# Antibody Fv design against a Massilia DUF4019 domain-containing protein

Target, the DUF4019 domain-containing protein from Massilia: MTMRFAIAVLAASMLVASPARAERASAIHKSQEAAVAWLDLVDSGQYAESWDHAATSFQYAISKPRWSEKVRALRAPLGPVRARRLKWAKYTETLPDLPSGQYVVLEYETRFDNRVSATEKVTPVQDNNGVWKVSSYAID

Starting Fv, with heavy (HC) and light (LC) chains each numbered sequentially: VH: EVQLVQSGAEVKKPGESLRISCKGSGYGFTYLQISWVRQMPGKGLEWMGRIIAYASEINYSPSFQGHVTLSADKSISTAYLQWSSLKASDTAIYYCARFLPFNGKPYDSWGQGTLVTVSS VL: DIQMTQSPSSLSASVGDRVTITCRASQSIENYLNWYQQKPGKAPKLLIYAASKLASGVPSRFSGRLSGTDFTLTISSLQPEDFATYYCQQAYSTPRTFGQGTKVEIK

All structures here are modeled, and the effects on binding are estimates that no experiment has tested.

## CDR-H3 and the helix around target K70

The first mutant is HC N103->L, in CDR-H3, and computed binding goes up sharply. The starting Fv has no reliable docked position, so the asparagine has no contacts to compare. The leucine rests against the target's helical W67, K70 and L74 and its strand residue Y137, with which it also forms a backbone-to-backbone hydrogen bond. Two aromatic rings, a leucine and the aliphatic stem of a lysine make a largely nonpolar patch, which probably suits leucine better than a polar amide. This mutant becomes the baseline.

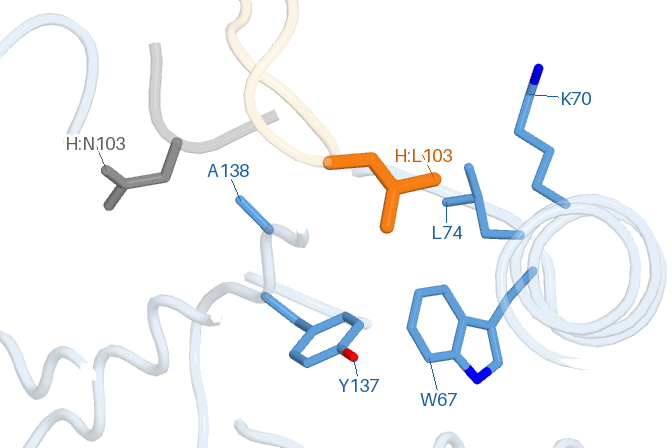
HC N103->L with target W67, K70, L74, Y137 and A138, the old binder overlaid on the new pose, showing the old side chain in gray, the new one in orange and the target in blue. These views use one predicted model apiece and draw its polar contacts as dashes; the text counts only contacts that most of the models share.

## The loop around target D97

LC R96->Q, in CDR-L3, is expected to hurt badly. The arginine forms a salt bridge with target D97, whereas the shorter, neutral glutamine only grazes it. HC F99 comes into contact with that aspartate, and HC Y27 loses its hydrogen bond to the backbone of target Q59. The likeliest cause is that D97 loses its positive partner, so the arginine stays.

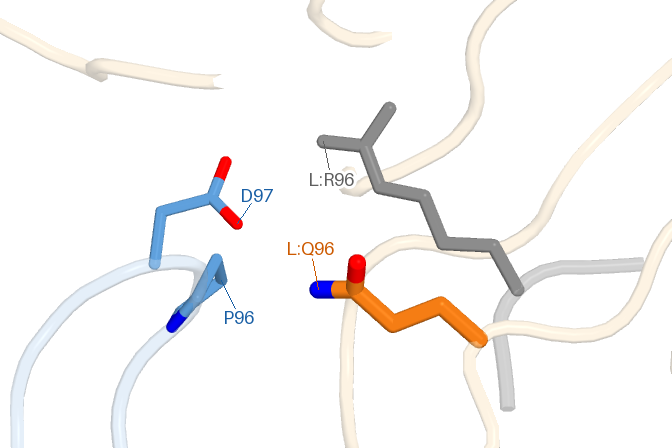
LC R96->Q beside target P96 and D97.

For HC Q33->Y, in CDR-H1, the predicted effect is strongly negative. Glutamine hydrogen-bonds to the backbone of target D97, while tyrosine merely lies against the residue, and HC Y27 loses contact with target A61. A slim, flexible amide seems to fit this loop better than a rigid ring. The baseline keeps Q33.

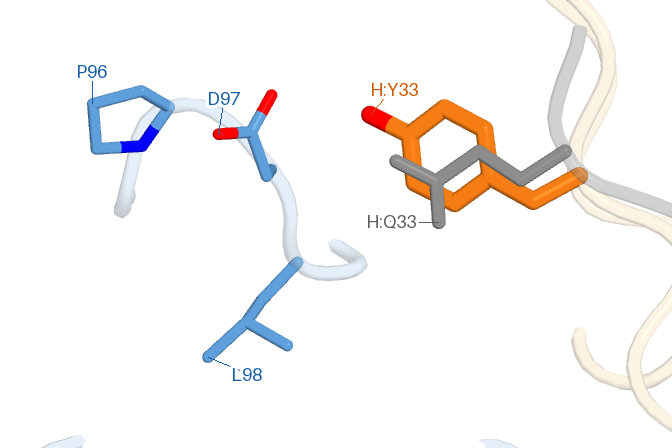
HC Q33->Y beside target P96, D97 and L98.

With LC Y92->L, in CDR-L3, computed binding goes up. Both side chains just brush target P96, and the salt bridge between LC E30 and target K90 disappears. These contacts do not explain the gain, though they suggest that this salt bridge is dispensable. The leucine joins the baseline.

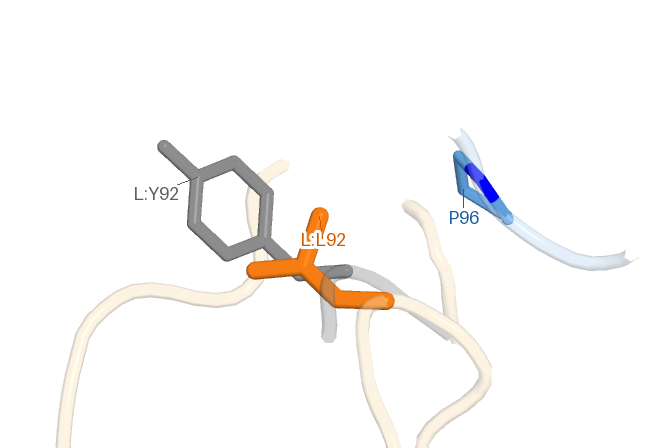
LC Y92->L beside target P96.

## CDR-H3 positions 102 and 107

The CDR-H3 pair HC F102->L + HC Y107->K is expected to hurt a great deal. In the baseline, F102 sits against target I62 and K70, and Y107 lightly touches K70. Neither replacement holds a stable contact. HC L100 also leaves target A61, while HC Y54 gains contact with target S57. Lost nonpolar packing could be responsible, as could a new positive charge near the target's lysine, and the pair cannot separate the two. Both substitutions are dropped.

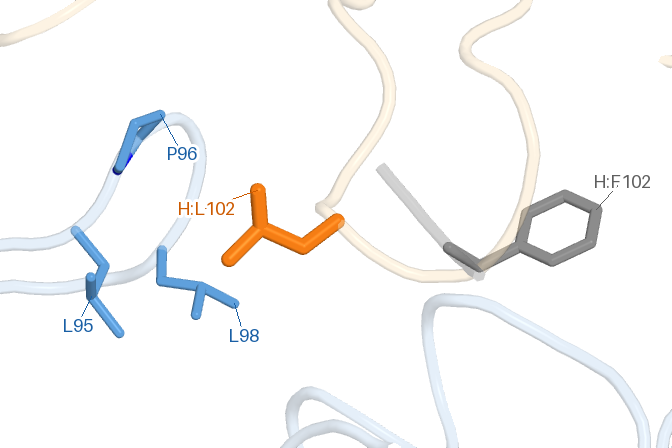
HC F102->L with target L95, P96 and L98, the old binder overlaid on the new pose.

## Along the target's T94 to S100 loop

The predicted effect of HC T30->A + HC P101->I + LC T94->R is positive. HC position 30, in CDR-H1, has no lasting contact with either side chain. In CDR-H3, the proline lies against target D97 and the isoleucine touches it only lightly. In CDR-L3, the arginine just reaches target T94 and S100, where the threonine made no stable contact. HC R50 also gains a hydrogen bond to the backbone of target L98. That bond may contribute, but the direct contacts explain little and no single substitution can take the credit. All three enter the baseline.

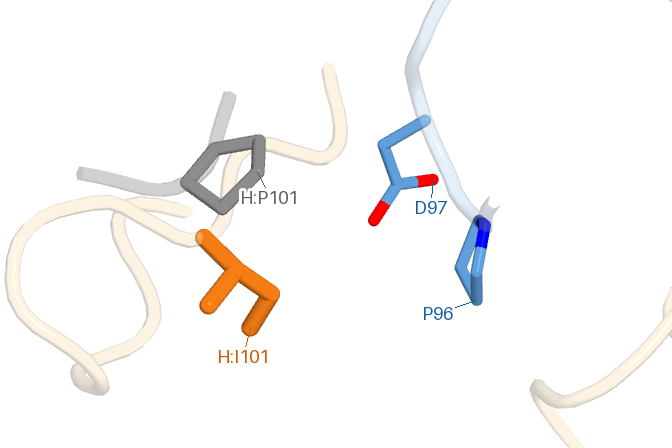
HC P101->I beside target P96 and D97.

Computed binding goes down steeply with HC Q33->W + HC Y107->E. The glutamine rests on target D97, and the tryptophan lies on L98 and P99 instead. The hydrogen bond from HC R50 shifts from the backbone of target L98 to that of P96, while HC Y54 and HC A55 lose target Y60 and P99, respectively. At position 107, glutamate replaces a faint contact with target K70 by a salt bridge to target R66. That pairing looks favorable, which casts suspicion on the tryptophan, but this mutant alone cannot settle it. The baseline is unchanged.

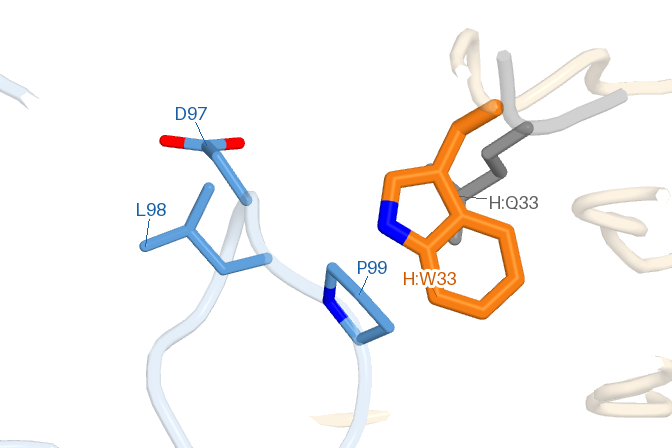
HC Q33->W, from the pair with HC Y107->E, beside target D97, L98 and P99.

HC Q33->W on its own also has a large negative predicted effect. The indole covers target D97, L98 and P99, more than the glutamine does, and LC R96 gains contact with target P96. Yet HC R50 switches partners as before, and HC Y54 and HC A55 lose the same contacts. The bulky ring appears to disturb how CDR-H2 sits on the target, and it is enough to account for the preceding drop. Q33 stays.

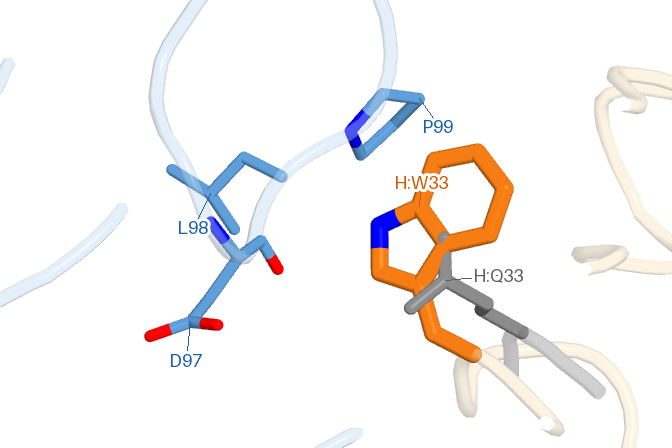
HC Q33->W beside target D97, L98 and P99.

## CDR-H3 near target R66 and K70

HC F102->I + HC Y107->E is expected to help. In the current baseline, F102 contacts target F58, A61, I62 and W67. The isoleucine keeps A61 and I62 and adds K70, so an aromatic ring is not required here. Where Y107 only skims target K70, the glutamate forms salt bridges with both R66 and K70. Charge complementarity is a plausible explanation, and it fits the drop seen in the mutant with lysine at 107. Neither substitution is tested alone, however, and both are carried into the baseline.

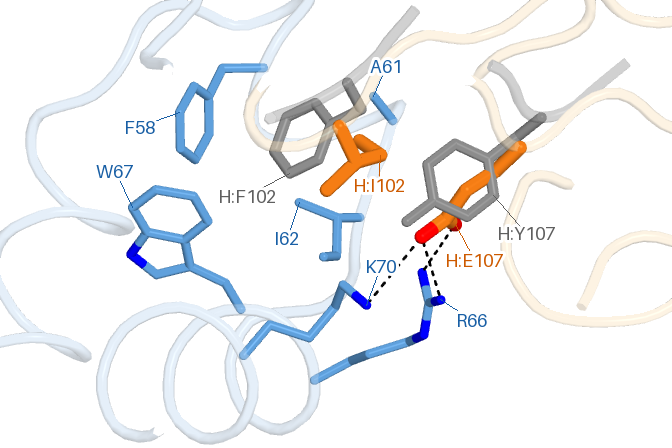
HC F102->I + HC Y107->E with target F58, A61, I62, R66, W67 and K70.

## The heavy chain between target Y60 and P99

For HC Q33->W + HC F99->Y, computed binding goes down. The tryptophan retains the glutamine's hydrogen bond to the backbone of target D97 and adds contact with L98 and P99. In CDR-H3, the tyrosine lies more firmly against target D97 than the phenylalanine does. Even so, HC R50, Y54 and A55 again lose target L98, Y60 and P99, respectively. Keeping the hydrogen bond does not seem to offset the ring's bulk, and neither substitution is adopted.

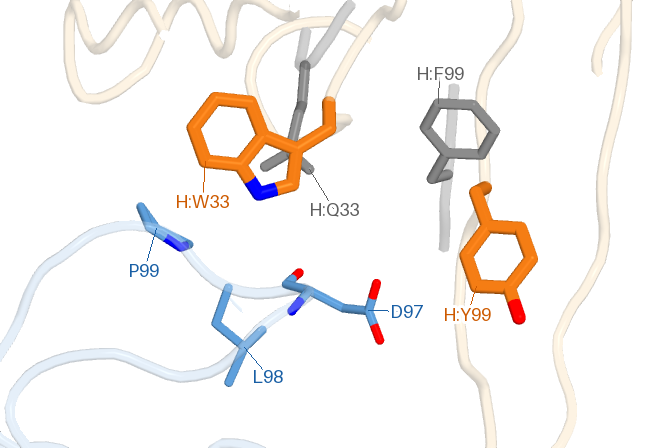
HC Q33->W + HC F99->Y beside target D97, L98 and P99.

Made alone on this baseline, HC Q33->W is expected to hurt severely. The hydrogen bond to the backbone of target D97 gives way to contact with L98 and P99. HC R50 loses its bond to target L98, and HC Y54 comes off target S57 and Y60. The drop is larger than with HC Y99 present, so that tyrosine may soften the damage. The glutamine is retained.

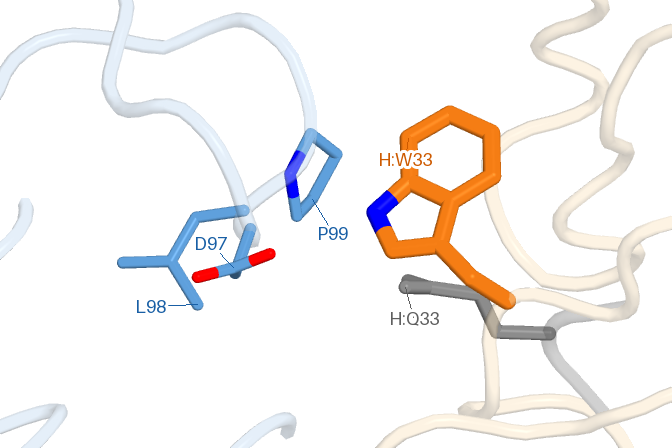
HC Q33->W, as a single substitution, beside target D97, L98 and P99.

HC Y31->G + HC F99->Y leaves computed binding essentially unchanged. In CDR-H1, glycine gives up most of the tyrosine's contact with target Y60, while Y99 again sits closer against target D97. Hydrogen bonds from HC R50 to target L98 and from HC E57 to target S100 disappear, as does the salt bridge between HC E107 and target K70. The substitutions may offset each other, or these contacts may matter little. Either way, losing the R50 bond is unlikely to be the whole explanation for the tryptophan results. The baseline stands.

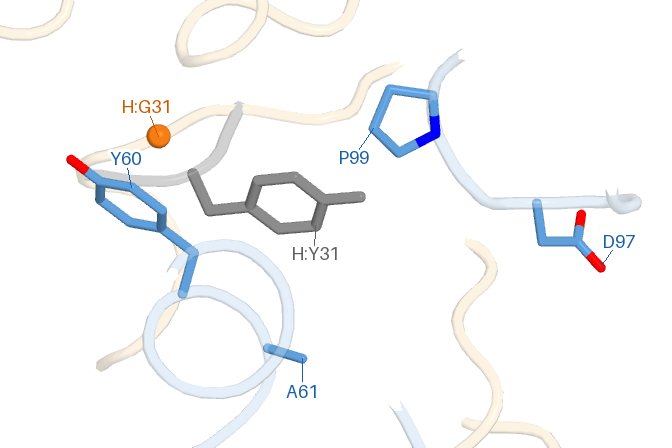
HC Y31->G with target Y60, A61, D97 and P99.

With HC Q33->W + HC I58->T + HC L100->V, the predicted effect is heavily negative. Position 58, in CDR-H2, makes no stable contact before or after, and both leucine and valine at CDR-H3 position 100 rest on target A61. The tryptophan again trades the hydrogen bond to target D97 for contact with L98 and P99, and HC R50 and Y54 lose the same partners as with tryptophan alone. It is the probable cause, which leaves the effects of the other two unknown. None is kept.

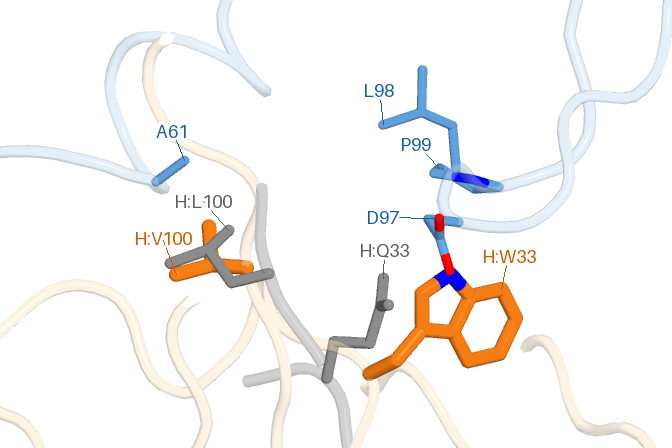
HC Q33->W + HC L100->V with target A61, D97, L98 and P99.

## CDR-H2 and the light-chain contacts

Computed binding goes down markedly for HC Y54->D + LC K53->Y + LC L92->F. In CDR-H2, the tyrosine spans target S57, Y60 and P99, whereas the small, charged aspartate reaches only Y60. In CDR-L2, removing the lysine breaks a salt bridge with target D140, and its replacement finds no steady partner. LC F92 lacks even the leucine's slight contact with target P96, and HC Y27 comes off target Y60. The lost aromatic packing and the lost salt bridge are both credible causes, but their shares cannot be separated. The baseline is kept.

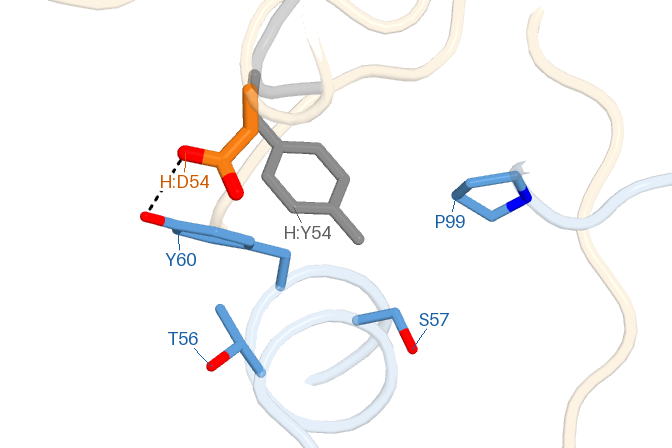
HC Y54->D with target T56, S57, Y60 and P99.

## The resulting interface

The best design is the baseline established by HC F102->I + HC Y107->E. It also carries HC T30->A, HC P101->I, HC N103->L, LC Y92->L and LC T94->R. Its modeled interface is confident, and its predicted binding is far better than that of the starting Fv.

Final sequence: VH: EVQLVQSGAEVKKPGESLRISCKGSGYGFAYLQISWVRQMPGKGLEWMGRIIAYASEINYSPSFQGHVTLSADKSISTAYLQWSSLKASDTAIYYCARFLIILGKPEDSWGQGTLVTVSS VL: DIQMTQSPSSLSASVGDRVTITCRASQSIENYLNWYQQKPGKAPKLLIYAASKLASGVPSRFSGRLSGTDFTLTISSLQPEDFATYYCQQALSRPRTFGQGTKVEIK

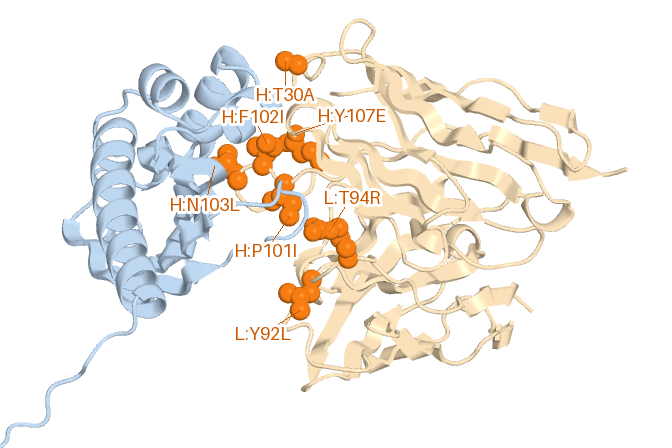
The whole final complex, with the target in pale blue, the binder in pale orange and side chains that differ from the start as orange spheres.

## What the predictions favor

On the target's helical face, the predictions favor nonpolar side chains with a negative charge nearby. Leucine at HC 103, against target W67, K70, L74 and Y137, gives the largest gain. Isoleucine at HC 102, against target A61, I62 and K70, is favored together with glutamate at HC 107, facing target R66 and K70.

At the target's D97 loop, the models favor arginine at LC 96 for the salt bridge and glutamine at HC 33 for its slim shape and backbone hydrogen bond. HC R50 and E57 add hydrogen bonds to target L98 and S100, although the need for these is less clear. HC Y54 bridges target Y60 and P99, and LC K53 pairs with target D140. Both look worth keeping, on the evidence of one combined mutant. HC Y27, never substituted, lies along target Q59 to S63.

The predictions argue most clearly against tyrosine or tryptophan at HC 33, even when the ring adds contacts, and against removing the charge at LC 96. More tentatively, they disfavor leucine at HC 102 combined with lysine at HC 107.